Biochemist: The target is the T6SS immunity protein Tdi1 C-terminal domain-containing protein from Variovorax, possibly just one domain of it: MTLDDLTVNFQHLQREKVLEDWAWLLGGDAVPILITAVGNAFVEDPSTGEVKLLDVGSPDVVPVAASASEFQDLLTQREFVLRFFDASLMVELLNTGQPLKAGQVFGFKRLPSLGGYYIVDNFEPTDIEVHFAVCGQLQAQTSHLAPGTEIRSVSIRDDGR

The starting design is an 87-residue minibinder: GEEKIYVEQQPLYKFLPRSEKRESQKELAEYVKEDVIEKGKDEFEFEINGVKGKIEATRSDDPDEPDIYFLKIKADNGIESELSVKI

Predicted starting complex, target first:
Amino acid sequence: MTLDDLTVNFQHLQREKVLEDWAWLLGGDAVPILITAVGNAFVEDPSTGEVKLLDVGSPDVVPVAASASEFQDLLTQREFVLRFFDASLMVELLNTGQPLKAGQVFGFKRLPSLGGYYIVDNFEPTDIEVHFAVCGQLQAQTSHLAPGTEIRSVSIRDDGR
Amino acid sequence: GEEKIYVEQQPLYKFLPRSEKRESQKELAEYVKEDVIEKGKDEFEFEINGVKGKIEATRSDDPDEPDIYFLKIKADNGIESELSVKI
């Protein structure tokens, strides 16, 4: 399994719009520099050069590197790649025979912040733009609610592309 | 069956890779199976990923969700979490 197996190409999308539904958490200026096949994103802060990981399911914003150059060095380190690109989960997902098509990630059926588990049955191939838009809108509407609050309805905007 | 969805606060798992969060979820479910279900405790000590503390467990009173347990977690490092486990 290589780094290419753990990342997805998103050149068909506008970089400035991929994470627009995450601005409430990331700020409006964060730029996606890599998208993992399990639906997380590494982002760069253009003012500082800092690289962070957006963990869509928690959600978390995890500091990773002080610069894109330091991040590129980390990508050569096997332990970093195995941990932060979730290689063991990817092996299990691929062993279920579910291929990703171009432009897709393994997205959550149910977000972990809403009780979903990190098991293969909780993932499905999902278009990159749909995954980040839907999860971003769900997390924006739910992340401020008290734990134990029952979610009865949420609004998801259809952006149409 | 339509499942109910609840907001969970997961600071105990924050900043971990998914594989480590997944392992922590498995360990927590084992505590519920052993200490709550088998032993009948509603409060117990835990150690997960080197973090120790206490958990208060309450079974859902919803007859449609009898397998859901709500956990209030107070870690010795000061982290507090509230989340659910489905058994």

Where do they meet?

Structural biologist: The binder's N-terminal loop runs along the target's R110–G115 and L145–I151 loops. Its first helix lies by the target's Y118, amid charged residues including D55, D60, R83 and E92, while its fourth strand reaches the target's Y117 and P147. These structures and outcomes all come from computational prediction, with no binding measured.

Biochemist: What does the first step, Y13->K in the binder, do?

Structural biologist: It is predicted to impair binding. Y13 only grazes the target's D60, and although lysine might seem a natural partner for aspartate, the variant has no reliable placement on the target. So faint a contact doesn't explain the loss.

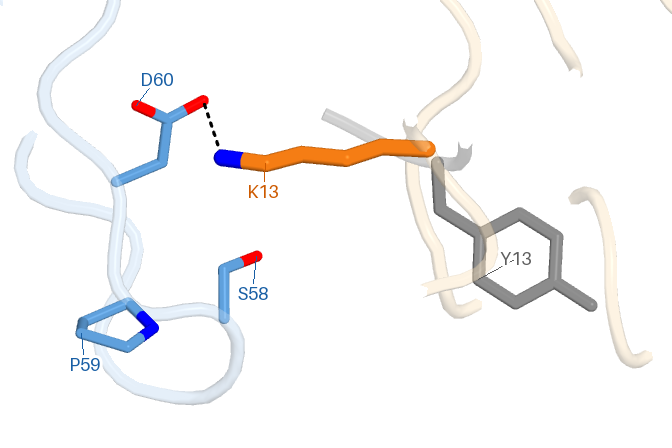
Y13->K overlaid on the starting pose near target S58, P59 and D60, with the old side chain gray, the new one orange and target residues blue. Throughout, dashed lines are the polar contacts of just the one model drawn; a bond that most other predictions lack is treated as absent in the text.

Biochemist: And R18->E, in the first helix?

Structural biologist: The predicted effect is negative. R18 lies against the target's V38, D86, F108 and Y118, hydrogen bonding to N40 and the V38 backbone. With glutamate, the binding mode becomes uncertain. A shorter, negative side chain probably suits neither the hydrophobic walls nor the neighboring aspartate.

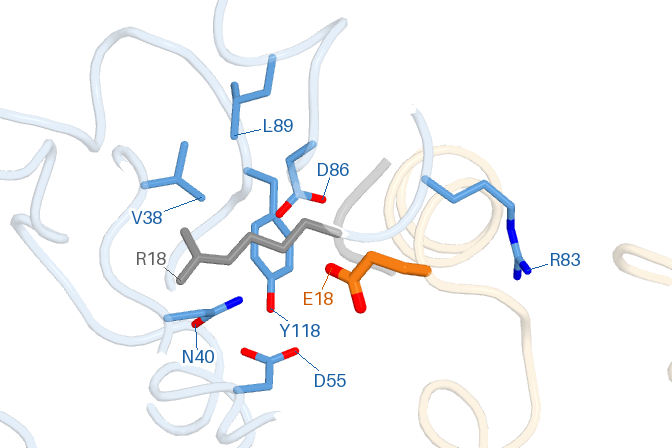
R18->E overlaid on the starting pose, with target V38, N40, D86 and Y118.

Biochemist: What about F15->L?

Structural biologist: That variant is predicted to bind worse. F15 rests against the target's V62 and hydrogen bonds through its backbone to D60. Leucine could in principle do both, yet no dependable complex emerges, so the cause is unclear.

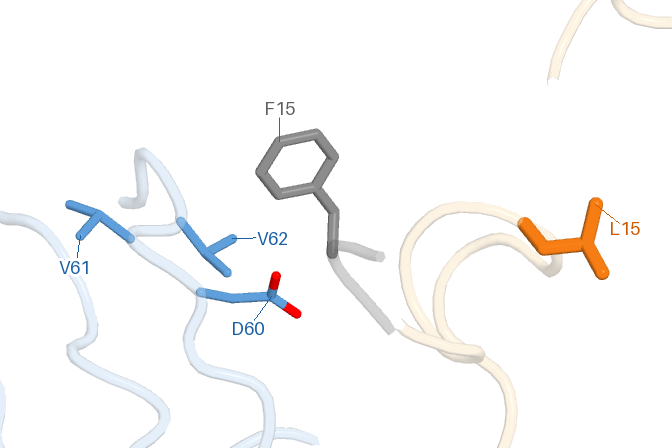
F15->L overlaid on the starting pose, with target D60, V61 and V62.

Biochemist: How does S19->Y fare?

Structural biologist: It is expected to reduce affinity. Serine just brushes the target's D86 and S88, and the tyrosine variant cannot be positioned with confidence. There may be too little room for a ring.

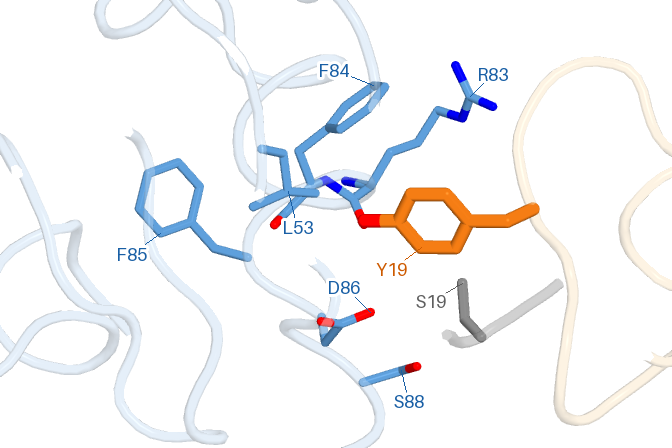
S19->Y overlaid on the starting pose, with target R83, D86 and S88.

Biochemist: Suppose two swaps come together, R18->E/Q25->R?

Structural biologist: The pair is predicted to be deleterious, again without a trustworthy pose. In the starting design, Q25 touches the target's Y117 and Y118 and hydrogen bonds to the backbone of G116 and Y118. Since R18->E is unfavorable alone, we learn only that arginine at 25 doesn't rescue it. The starting design remains the current lead.

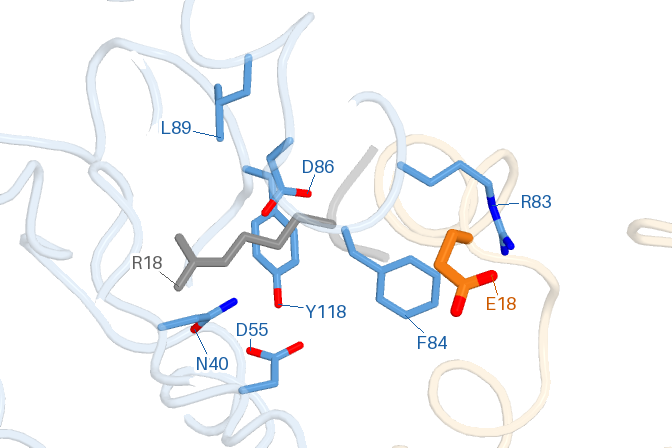
R18->E from the paired swap, overlaid on the starting pose, with target N40, D86, L89 and Y118.

Biochemist: What happens with E8->Q/R18->M?

Structural biologist: This is predicted to improve binding greatly, and it becomes the current lead. Q8 keeps glutamate's backbone hydrogen bond with the target's S113 and its contact with G115. M18 gives up arginine's side-chain hydrogen bonds, but stays against the target's V38, F108 and Y118 and adds L89 and F123. The binder's I68 also comes to touch the target's Y117.

A flexible, nonpolar side chain plausibly suits this largely hydrophobic pocket better than either charge, since burying a charge means stripping away its water. Still, removing the charge at position 8 may contribute, and neither swap appears alone.

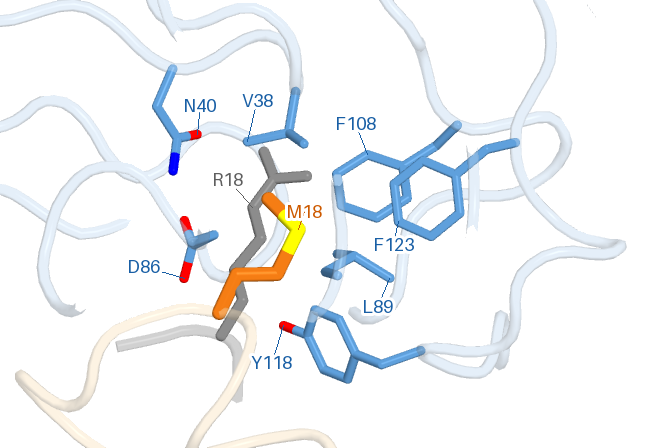
R18->M among target V38, L89, F108, Y118 and F123.

Biochemist: Then Q10->H?

Structural biologist: It is predicted to be beneficial, and is carried forward. In the current lead, Q10 only skims the target's P112 and Y118, and histidine makes no consistent contact at all. A few contacts elsewhere disappear, including that of binder M18 with target F123. The interface offers no evident reason for the gain.

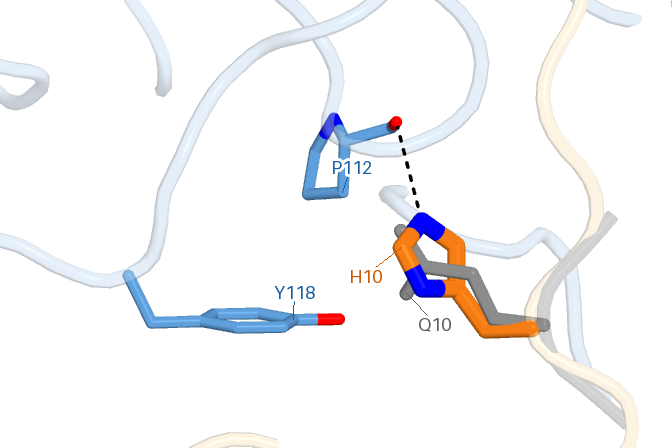
Q10->H near target P112 and Y118.

Biochemist: What does R22->Y do?

Structural biologist: The predicted effect is strongly negative. R22 lies along the target's L89 and Y118, forms a salt bridge with E92 and hydrogen bonds to the Y118 backbone. Tyrosine reaches the target's I119 and V120 and hydrogen bonds to E92, but loses both the charge pairing and the bond to the backbone. Nearby, binder S19 loses its hydrogen bond to target R83. The added surface apparently can't replace arginine's polar interactions.

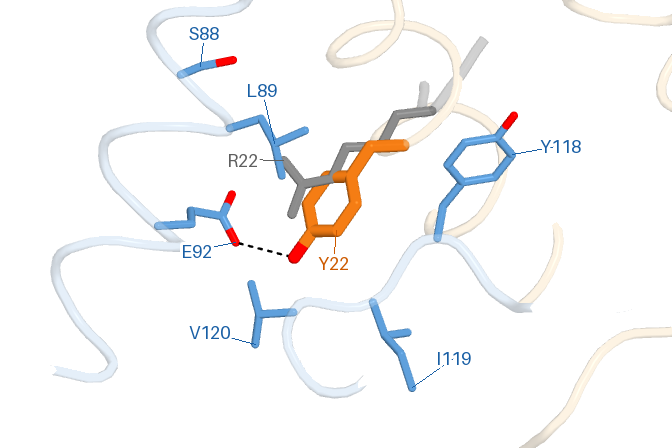
R22->Y with target L89, E92, Y118, I119 and V120.

Biochemist: And K4->I/V7->L/P17->I?

Structural biologist: Together they are expected to reduce affinity sharply, and no credible arrangement is found. In the current lead, K4 touches the target's E150, V7 nestles among L145, A146, P147 and I151, and P17 sits against F84. Lost charge, a poorer fit or a loosened loop could each be responsible.

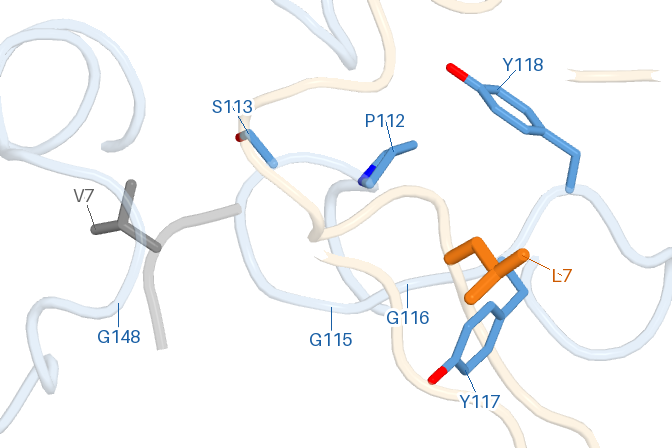
V7->L from the triple swap, overlaid on the current lead's pose, with target S113, G115, Y117 and G148.

Biochemist: How about E2->K/F15->N?

Structural biologist: That is predicted to be neutral, so the current lead stays. Position 2 has no lasting contact with either side chain. N15 keeps the backbone hydrogen bond to the target's D60 and the contact with P63 that F15 has in this lead, while binder K14 gains a salt bridge with D60. The ring seems dispensable here, which makes the earlier leucine result hard to blame simply on its removal.

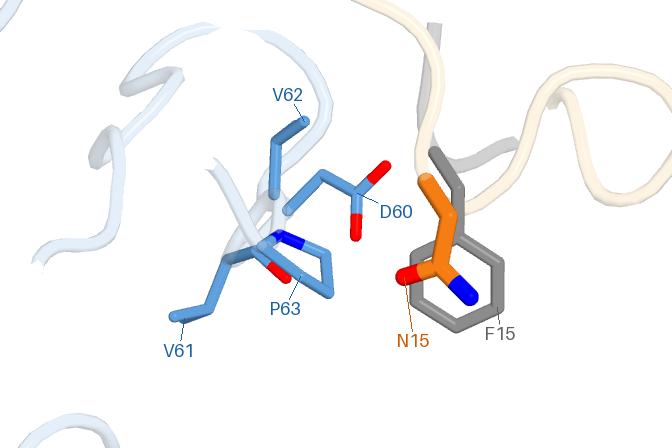
F15->N beside target D60, V62 and P63.

Biochemist: What of S84->F, in the fourth strand?

Structural biologist: The variant is predicted to bind far worse. Serine hydrogen bonds to the target's Y117, whereas phenylalanine loses that bond and leans on G115. Binder V7 also parts from the target's A146 and P147, suggesting that the ring nudges the N-terminal loop out of place.

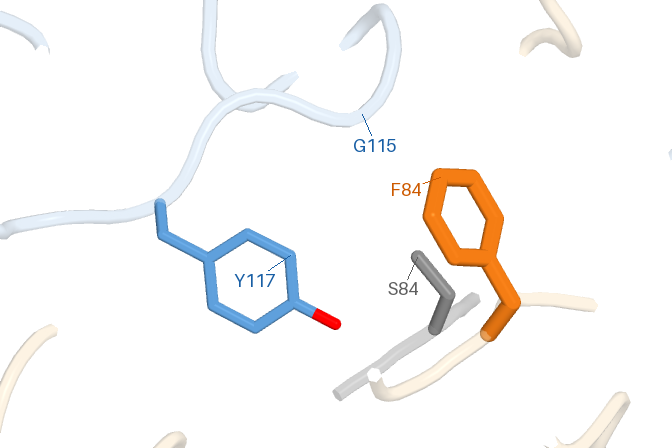
S84->F with target G115 and Y117.

Biochemist: And P17->S?

Structural biologist: It is predicted to impair binding severely. Proline contacts the target's F84, but serine lies against R83 instead. The neighbors rearrange, gaining some contacts while binder F15 and K21 lose their bonds to target D60, and S19 its bond to the R83 backbone. Proline's rigidity may set the approach to the helix. That would fit the triple swap containing P17->I too, though it can't isolate the cause.

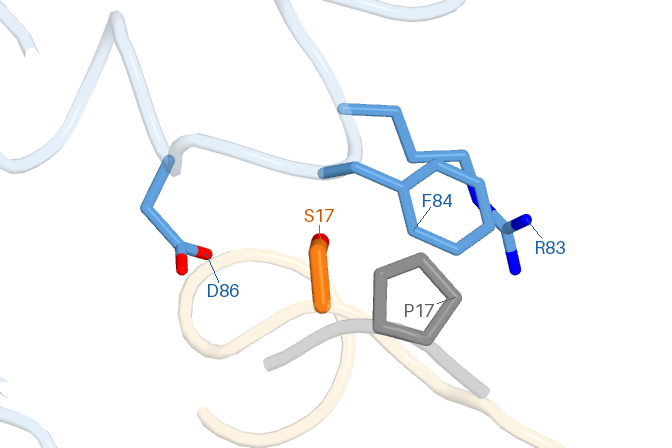
P17->S near target R83, F84 and D86.

Biochemist: What does V7->N give?

Structural biologist: Its predicted effect is negative. The backbone hydrogen bonds with the target's G148 and T149 survive, but valine's packing against L145, A146, P147 and I151 gives way to hydrogen bonds with the L145 and A146 backbone. Those probably don't repay the lost hydrophobic contact.

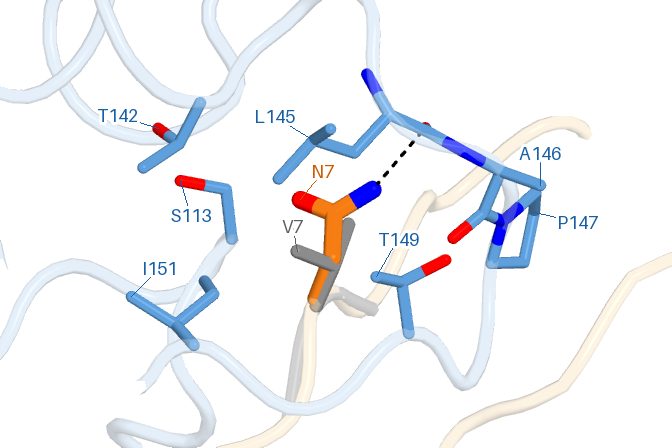
V7->N among target L145, A146, P147, T149 and I151.

Biochemist: What about K4->R/K21->M/S81->F?

Structural biologist: This set is predicted to be highly deleterious, leaving the binder's position unresolved. In the current lead, K4 touches the target's E150, S81 hardly reaches P147, and K21 forms salt bridges with D55 and D60. Methionine cannot pair with those acids, which makes it a natural suspect, but the other swaps may share the blame.

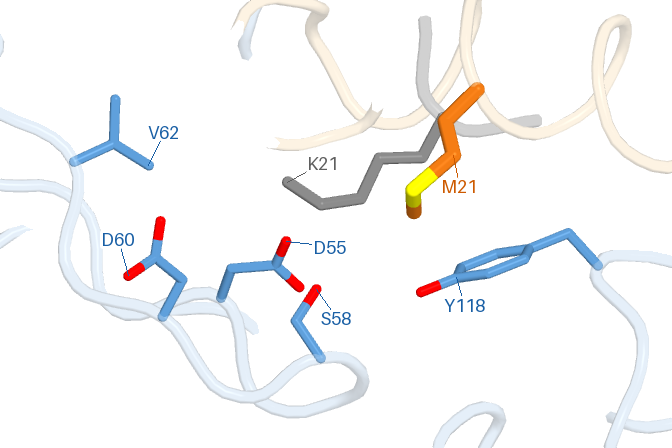
K21->M overlaid on the current lead's pose, with target D55, S58, D60 and Y118.

Biochemist: And Q9->N/F15->N/I68->V?

Structural biologist: The combination is expected to enhance affinity, and becomes the current lead. N9 still touches the target's P147, N15 retains its contacts with D60 and P63, and the smaller V68 draws back from Y117. Binder S84 now lies snugly against that tyrosine, perhaps because valine leaves it room. Binder K14 also pairs with target D60, but it does so in neutral and unfavorable variants too. No single swap can take the credit.

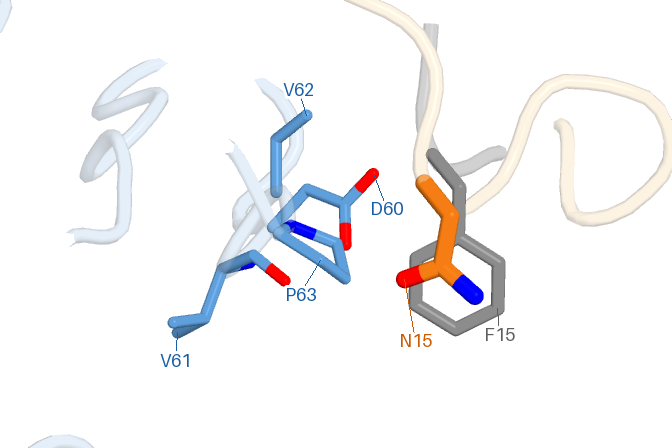
F15->N from the triple swap, with target D60, V61, V62 and P63.

Biochemist: Which design comes out best overall?

Structural biologist: That one, carrying E8->Q/Q9->N/Q10->H/F15->N/R18->M/I68->V. It is predicted to bind far better than the start, with a confidently modelled interface: GEEKIYVQNHPLYKNLPMSEKRESQKELAEYVKEDVIEKGKDEFEFEINGVKGKIEATRSDDPDEPDVYFLKIKADNGIESELSVKI

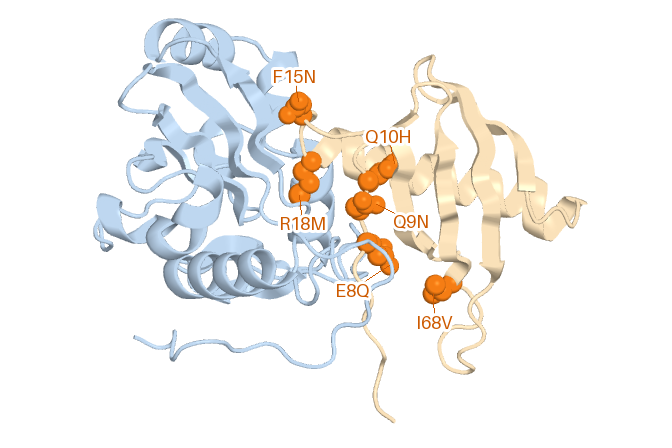
The final complex, with the target pale blue, the binder pale orange and side chains that differ from the start as orange spheres.

Biochemist: So what does this target want from a binder?

Structural biologist: The predictions favor an extended loop that hydrogen bonds, backbone to backbone, with the target's S113, G148, T149 and I151, presenting hydrophobic side chains at binder positions 5 and 7. They favor proline at 17, then a helix placing methionine at 18 against the target's V38, F108 and Y118, although that gain comes jointly with Q8.

Around this pocket, the modelled interface pairs opposite charges: binder K21 with target D55 and D60, R22 with E92, and E20 with R83. Of those binder residues, only R22 is swapped alone. Serines suit binder positions 19 and 84, the latter hydrogen bonding to the target's Y117, and position 15 accepts asparagine.

The predictions argue against glutamate at 18, asparagine at 7, serine at 17, lysine at 13, leucine at 15, and aromatic rings at 19, 22 or 84.